Minibinder replacements against invasion associated locus B

A cysteine on a beta strand of invasion associated locus B, a protein from Hyphomicrobiales, offers both its side chain and its backbone to a binder. Around it lie hydrophobic residues mixed with arginines and glutamates. The binder here is a helical minibinder of 88 residues. All structures are computed, and every statement about binding is a prediction drawn from a modeled interface, with nothing measured.

Target sequence: MKTLLASAAAAFLVLQPWAANAQTGTVKSQHGAWAVVCDQPAGAAGEQCALLQNVVAEDRPEVGLSVLALKTADGKAQILRVLAPLGILLPNGLGLYVDGKDIGRAQFVRCFEDGCYAEVILDETLRQTLSSGKAATFIVFQTPEEGIGIPVELNGFAEGFAALP

Starting binder: MLEELYERWLYFVEHVPDEDVEQIARYFEIRYGEEYAEIFRALVRRIRRGELSEDEKRGFLEYFFFYPDDLPPEELTEEAREFYERIR

The predicted pose of the binder on its target:
Amino acid sequence: MKTLLASAAAAFLVLQPWAANAQTGTVKSQHGAWAVVCDQPAGAAGEQCALLQNVVAEDRPEVGLSVLALKTADGKAQILRVLAPLGILLPNGLGLYVDGKDIGRAQFVRCFEDGCYAEVILDETLRQTLSSGKAATFIVFQTPEEGIGIPVELNGFAEGFAALP
Amino acid sequence: MLEELYERWLYFVEHVPDEDVEQIARYFEIRYGEEYAEIFRALVRRIRRGELSEDEKRGFLEYFFFYPDDLPPEELTEEAREFYERIR
């Protein structure tokens, strides 16, 4: 009697290389669940920083988002940028709930080999919502029928965003 | 993988409601300026009317969805204008 187990499950979980991951810099500080991460891309005049949290879906742990708040290099805007895996449905966009309230939907505006980016202007209203909220949930779709909720901790957002250079 | 992304973006551009296209256009207006957003709107309409070749649709996707955001808005708008003027 032979039982061949276990190794297949572990190998299955370890080989999930296509989860979205936008971090390529140095952690400068930590503010609750959020990190200030800075890098100097080729050709940039100086260091560029973003406030970052990486999260995964509770019911699909291989589905992750990289959530960034940043100032554009030209200094004209502050944006909330969410990198989602390539397998998501583009037409449904990215939903956001904060403390159970529907905040709205962002459209995906770019895709690269590492994933698709949904971006919105981080205006005063959205900043206050994220700064004063307790918990957020992003919604992405892999099928048209039902969204996948991905929880995001809001503790540290206000302090972390204020710490961006 | 990149070819699959082009096909998915073309499907999006051809089929989503006008208000979702407009949401993207308003974002582009804030980020890059009014002319960039108007070129985007015009090209989406032409794509939906079947007025662009396959190569022209790929060019549209490159300028609006596969473009790094590290260029100044004025340069990005100038490139989009030149593209728009090249296609008839």

Each mutant carries one replacement in the binder and is compared with the baseline, the best design up to that point.

The mutant p.Tyr27Phe is expected to reduce affinity. Tyr27, in the binder's second helix, lies against target Val109, Glu119, Val120 and Ile121 and hydrogen-bonds to Glu119. Phenylalanine keeps those neighbors and adds target Ile79, but it has no hydroxyl, and the missing hydrogen bond probably explains the loss.

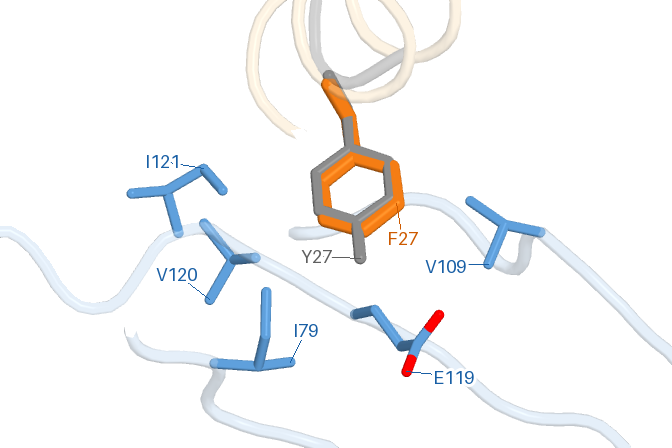
The p.Tyr27Phe replacement beside target Ile79, Val109, Glu119 and Ile121, with the old side chain gray, the new one orange and target residues blue. These views use one predicted model apiece and draw its polar contacts as dashes; some don't hold up in repeat predictions, and the text doesn't count them.

With p.Arg8Asp, predicted binding is about unchanged, and the baseline stays. Arg8, in the first helix, hydrogen-bonds to the backbone of target Leu86 and Ile88, whereas aspartate simply rests against target Leu90. Binder Phe12 trades target Leu90 for Gln107, and binder Trp9 and Val16 lose target Arg110 and Pro91, respectively. The arginine's hydrogen bonds seem dispensable.

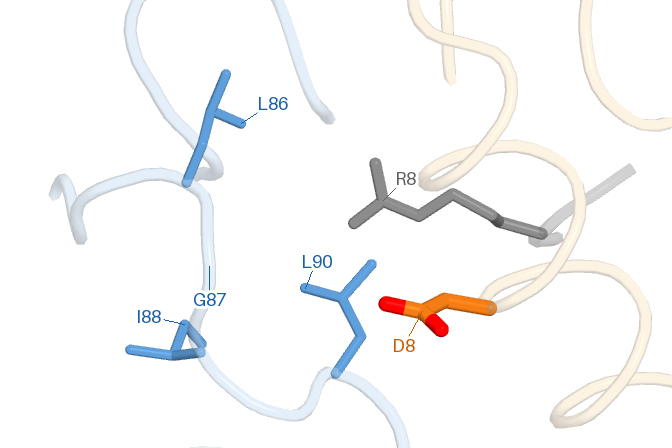
The p.Arg8Asp replacement with target Leu86, Ile88 and Leu90.

A large predicted loss follows p.Phe65Leu. Phe65, in the fourth helix, covers target Val109, and its backbone hydrogen-bonds to that of target Cys111. The mutant cannot be placed reliably on the target. Leucine could make the same backbone bond, so the broad ring may be what holds this segment in position.

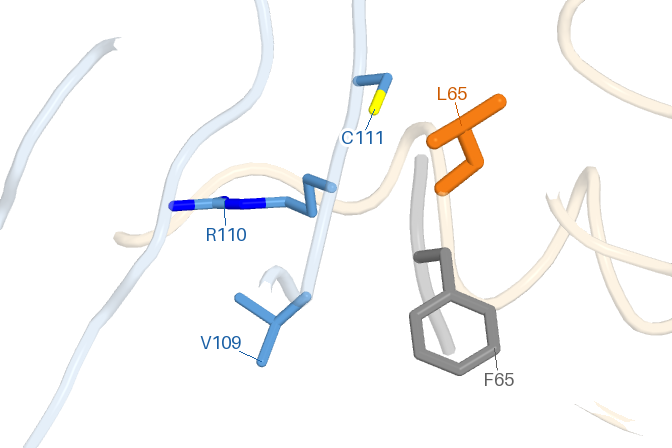
The p.Phe65Leu replacement with target Val109, Arg110 and Cys111.

The mutant p.Asp69Asn scores below the baseline. Asp69, in a binder loop, forms salt bridges with target Arg81 and Arg110, though it also sits near the like charge of target Glu119. Asparagine still touches Arg110 and hydrogen-bonds to it, but the salt bridges go. Elsewhere, the backbone of binder Phe64 gains a hydrogen bond to Arg110, and binder Arg31 leaves target Thr72. The negative charge appears to earn more from the arginines than it costs near the glutamate.

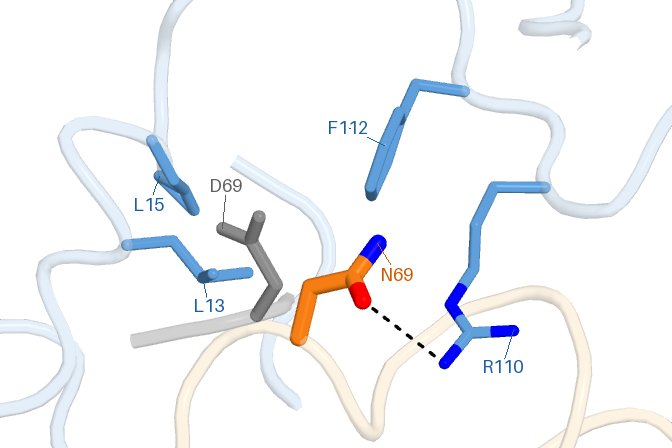
The p.Asp69Asn replacement with target Arg110 and Phe112, the old binder laid onto the new pose.

The replacement p.Arg31His is predicted to destabilize the complex greatly. From the second helix, Arg31 runs along target Thr72 and Ile79 and forms a salt bridge with Glu119, despite nearby target Arg81. No dependable pose emerges with histidine, which is shorter and mostly neutral and probably cannot supply that salt bridge.

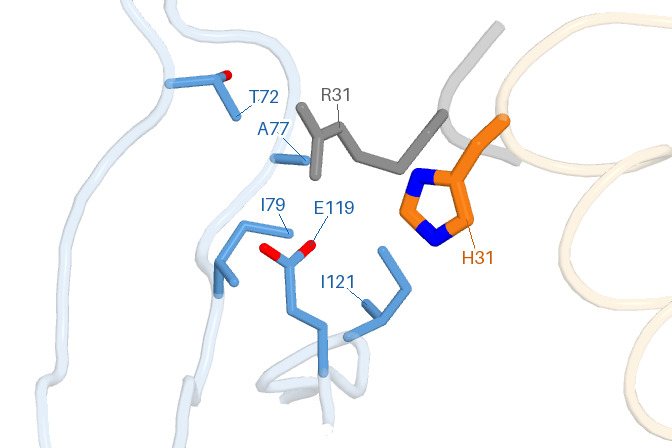
The p.Arg31His replacement with target Thr72, Ile79 and Glu119.

For p.Pro68Leu, the predicted loss is large. Pro68, in a binder loop, only grazes target Arg110 and Phe112, yet the mutant has no convincing bound position. Such light contacts do not explain the result. Proline's rigid ring may shape the loop that presents binder Asp69.

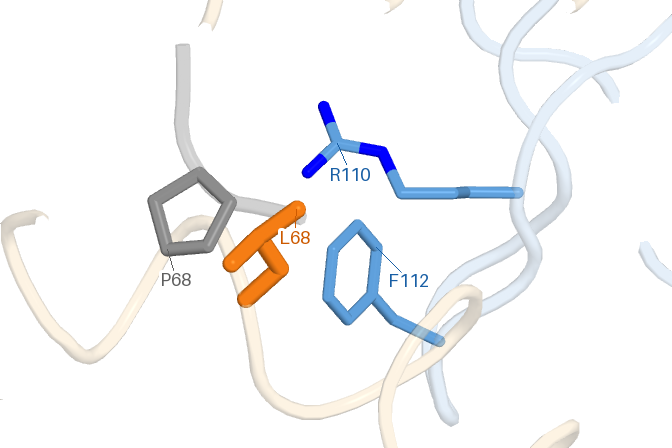
The p.Pro68Leu replacement with target Arg110 and Phe112.

The mutant p.Leu5Lys scores far below the baseline. Leu5, in the first helix, nestles against target Leu86 and Cys111, and with lysine the binder's placement becomes uncertain. A charged amine is likely a poor match for these nonpolar neighbors.

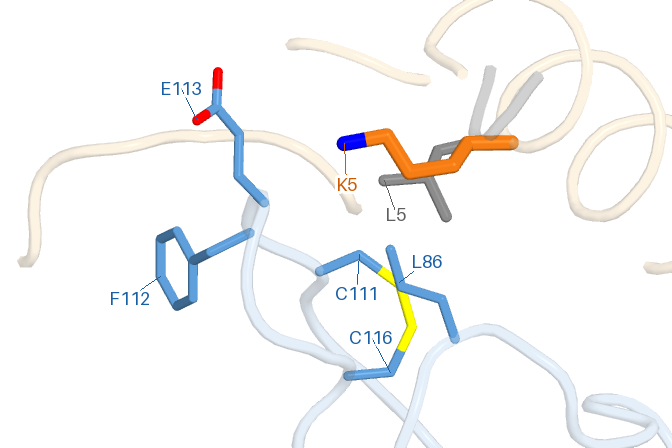
The p.Leu5Lys replacement with target Leu86, Cys111 and Glu113.

The replacement p.Ile30Phe is expected to reduce affinity sharply. Ile30, in the second helix, meets target Ile121, and the mutant yields no trustworthy complex. Both side chains are hydrophobic, so the trouble may be the ring's size or shape.

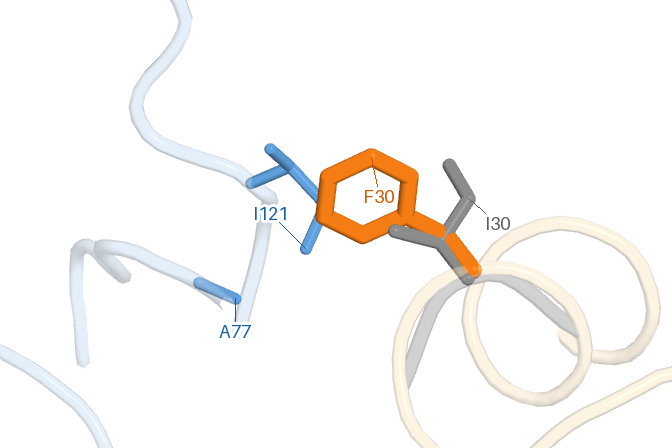
The p.Ile30Phe replacement with target Ala77 and Ile121, the mutant laid onto the baseline's pose.

The mutant p.Trp9Tyr gives a predicted loss. Trp9, in the first helix, spans target Leu90, Phe108, Val109, Arg110 and Cys111. Tyrosine gains a hydrogen bond to the Phe108 backbone but no longer reaches Val109 or Arg110, and binder Met1 leaves target Leu86. The new bond apparently cannot make up for the indole's wider coverage.

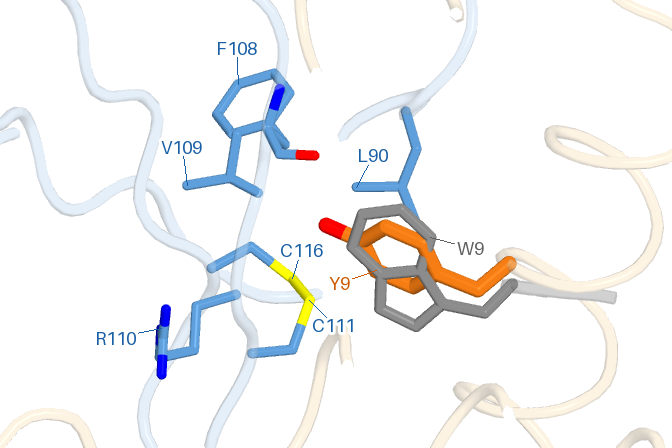
The p.Trp9Tyr replacement with target Leu90, Phe108, Val109, Arg110 and Cys111.

The replacement p.Leu5Pro is predicted to destabilize the complex. Where leucine meets target Leu86 and Cys111, proline only brushes Leu86. Binder Met1 also loses Leu86, and binder Asp69 fits less closely against target Arg110. Reduced nonpolar contact is a likely cause, and proline may disturb the helix too.

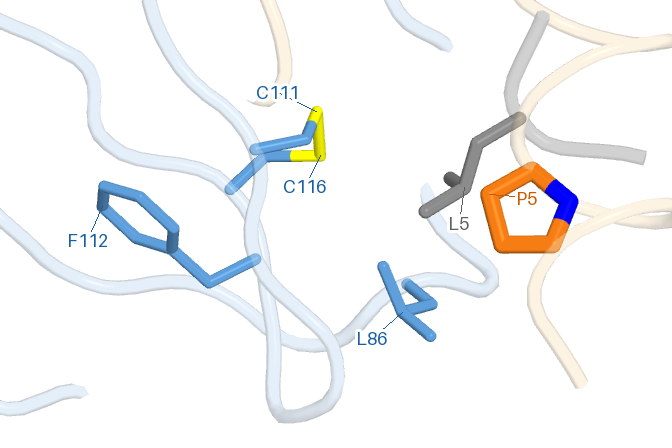
The p.Leu5Pro replacement with target Leu86 and Cys111.

The mutant p.Leu5Gly scores below the baseline. Glycine makes no lasting contact with the target, and the binder shifts position. Together with lysine and proline, this suggests that the patch at target Leu86 and Cys111 needs a sizable nonpolar side chain, and that a misplaced charge costs more than a gap.

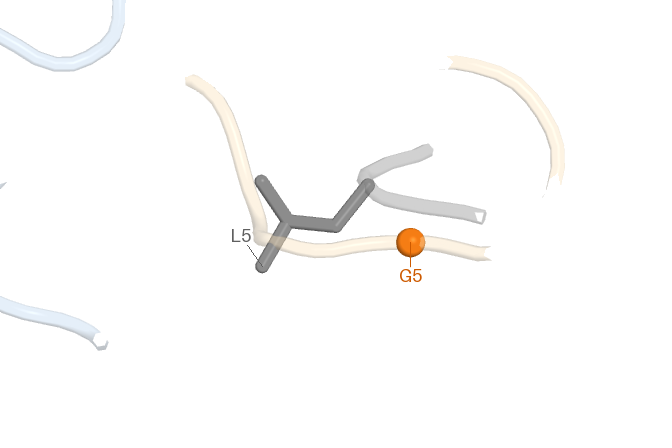
The p.Leu5Gly replacement, the old binder laid onto the new pose, with no target residue close enough to be drawn.

The mutant p.Arg8Lys scores about level with the baseline, which is kept. Lysine retains the hydrogen bond to the target Leu86 backbone, drops the one to Ile88 and leans on Leu90. The binder moves, and its Tyr11 meets target Pro91. With aspartate also neutral in effect, the sign of the charge seems to matter little here.

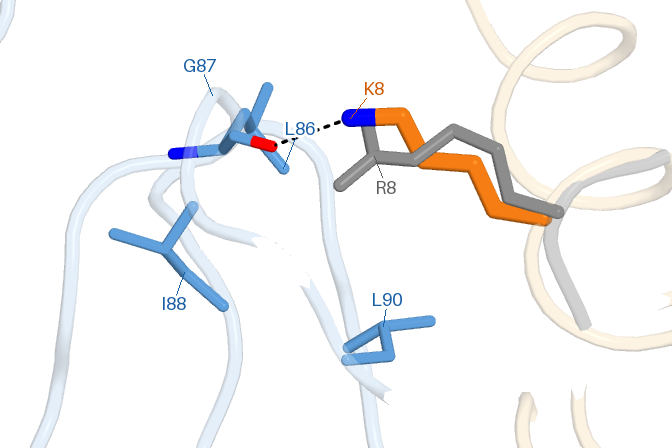
The p.Arg8Lys replacement with target Leu86, Ile88 and Leu90, the old binder laid onto the new pose.

A large predicted loss comes with p.Phe64Lys. Phe64, in the fourth helix, makes only glancing contact with target Val109, yet the mutant finds no reliable pose. The interface contacts do not account for this. The ring may support the binder's own fold.

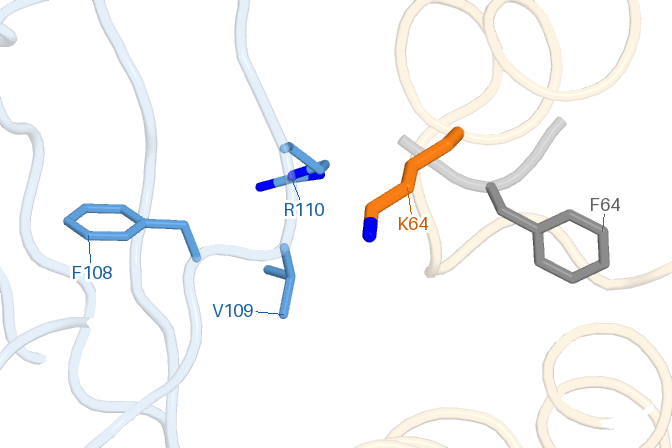
The p.Phe64Lys replacement with target Phe108, Val109 and Arg110, the mutant laid onto the baseline's pose.

The replacement p.Tyr27Leu is expected to reduce affinity greatly. Leucine has neither the ring that lies across target Val109, Val120 and Ile121 nor the hydroxyl for Glu119, and the bound arrangement is unresolved. Since phenylalanine costs less, the flat ring seems to matter in its own right.

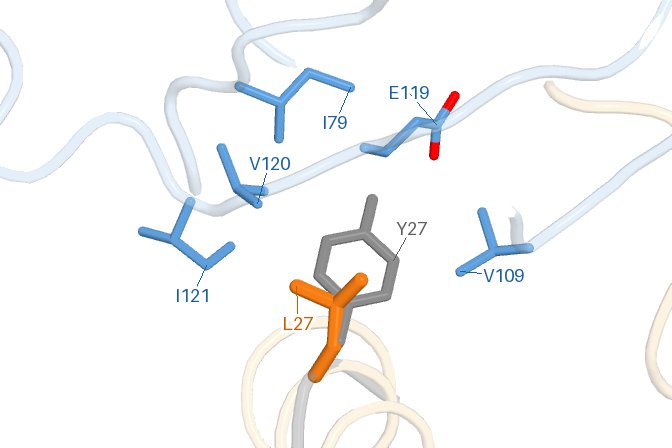
The p.Tyr27Leu replacement with target Val109, Glu119 and Ile121, the mutant laid onto the baseline's pose.

The mutant p.Tyr27Ile scores far below the baseline. Like leucine, isoleucine gives no credible pose in place of tyrosine's fit against target Val109 and Glu119. Hydrophobicity alone appears insufficient here.

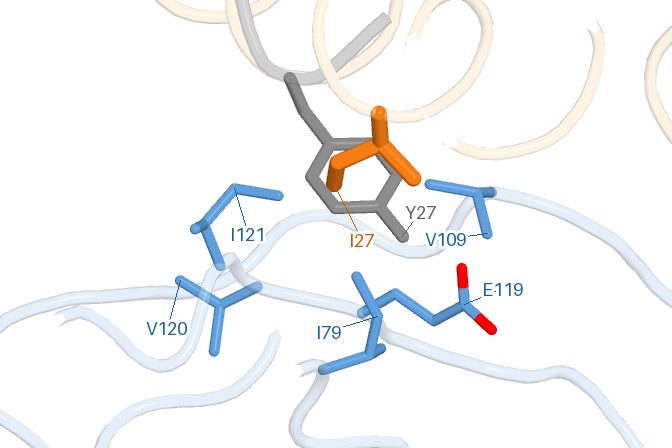
The p.Tyr27Ile replacement with target Val109, Glu119, Val120 and Ile121.

The replacement p.Arg8Tyr brings a predicted loss. Tyrosine exchanges arginine's hydrogen bonds to target Leu86 and Ile88 for one to the Leu90 backbone, and it lies against Leu90 and Pro91. Binder Trp9 loses Leu90, while binder Phe12 loses both Leu90 and Pro91 and picks up target Gln107. The bulky ring seems to take this surface at its neighbors' expense.

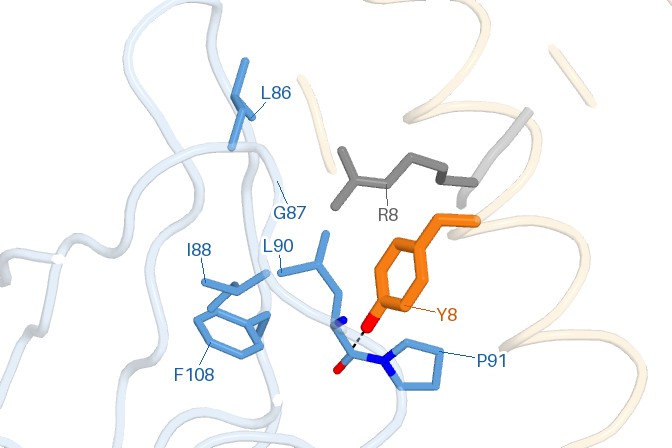
The p.Arg8Tyr replacement with target Leu86, Ile88, Leu90 and Pro91.

The mutant p.Arg8Gln is expected to enhance affinity, and it becomes the baseline. Glutamine gives up the bond to target Leu86, hydrogen-bonds to the backbone of Ile88 and Leu90, and settles against Leu89, Leu90 and Pro91. Binder Tyr11 gains Pro91 and binder Phe12 trades Leu90 for Gln107, while binder Trp9 loses target Arg110 and binder Val16 loses Pro91. An amide can both donate and accept hydrogen bonds, which may suit this exposed backbone. Unlike tyrosine, it also leaves Trp9 on Leu90 and Phe12 on Pro91.

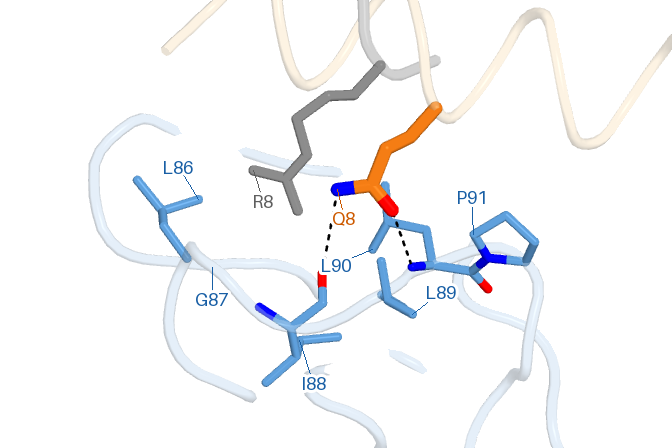
The p.Arg8Gln replacement with target Ile88, Leu89, Leu90 and Pro91.

Added to the Gln8 baseline, p.Phe66Tyr gives a predicted gain and is carried forward. Phe66, in the fourth helix, touches target Cys111, and tyrosine keeps that contact while extending to Phe112. Binder Trp9 regains target Arg110, and binder Val16 regains Pro91. The hydroxyl makes no evident hydrogen bond to the target, so the benefit may come from a closer overall fit.

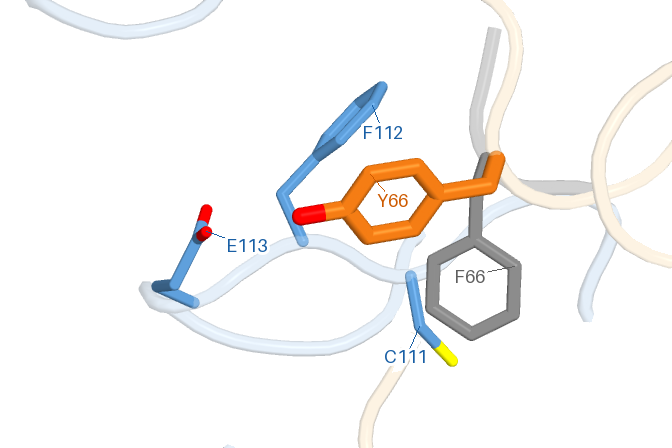
The p.Phe66Tyr replacement with target Cys111, Phe112 and Glu113, the old binder laid onto the new pose.

The best design combines p.Arg8Gln and p.Phe66Tyr. It scores far above the starting binder, and its interface is predicted with confidence.

Final binder: MLEELYEQWLYFVEHVPDEDVEQIARYFEIRYGEEYAEIFRALVRRIRRGELSEDEKRGFLEYFFYYPDDLPPEELTEEAREFYERIR

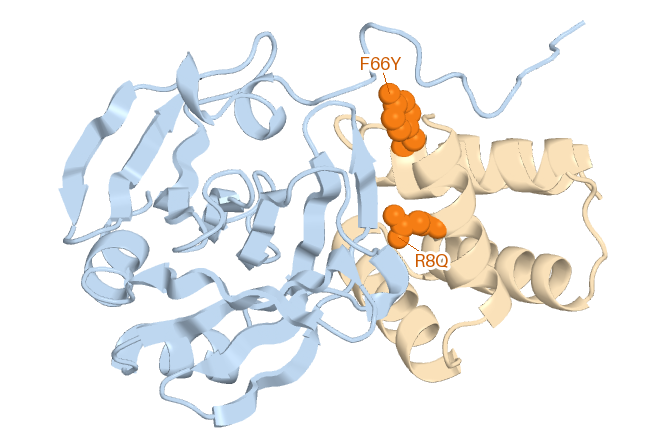
The whole final complex, with the target pale blue, the binder pale orange and the side chains of binder Gln8 and Tyr66 as orange spheres.

For this target, the predictions favor aromatic cover over the strand that carries Val109 and Cys111. The binder supplies it with tryptophan at position 9, phenylalanine at 65, tyrosine at 66 and tyrosine at 27, whose hydroxyl also reaches target Glu119. They favor leucine at binder position 5 beside target Cys111, isoleucine at 30 against target Ile121, and glutamine at 8 for the backbone of target Ile88 and Leu90. Charged residues do well with a partner, as binder Arg31 has in target Glu119 and binder Asp69 in target Arg110. Binder Asp20 and Gln23 engage target Arg105 and Gln107, but neither is tested by replacement.

The predictions disfavor aliphatic side chains at binder positions 27 and 65, a smaller ring at 9, bulky rings at 8 and 30, a charge or a gap at 5, and loss of the charge at 31 or 69. They also favor keeping binder Phe64 and Pro68, although these have little contact with the target.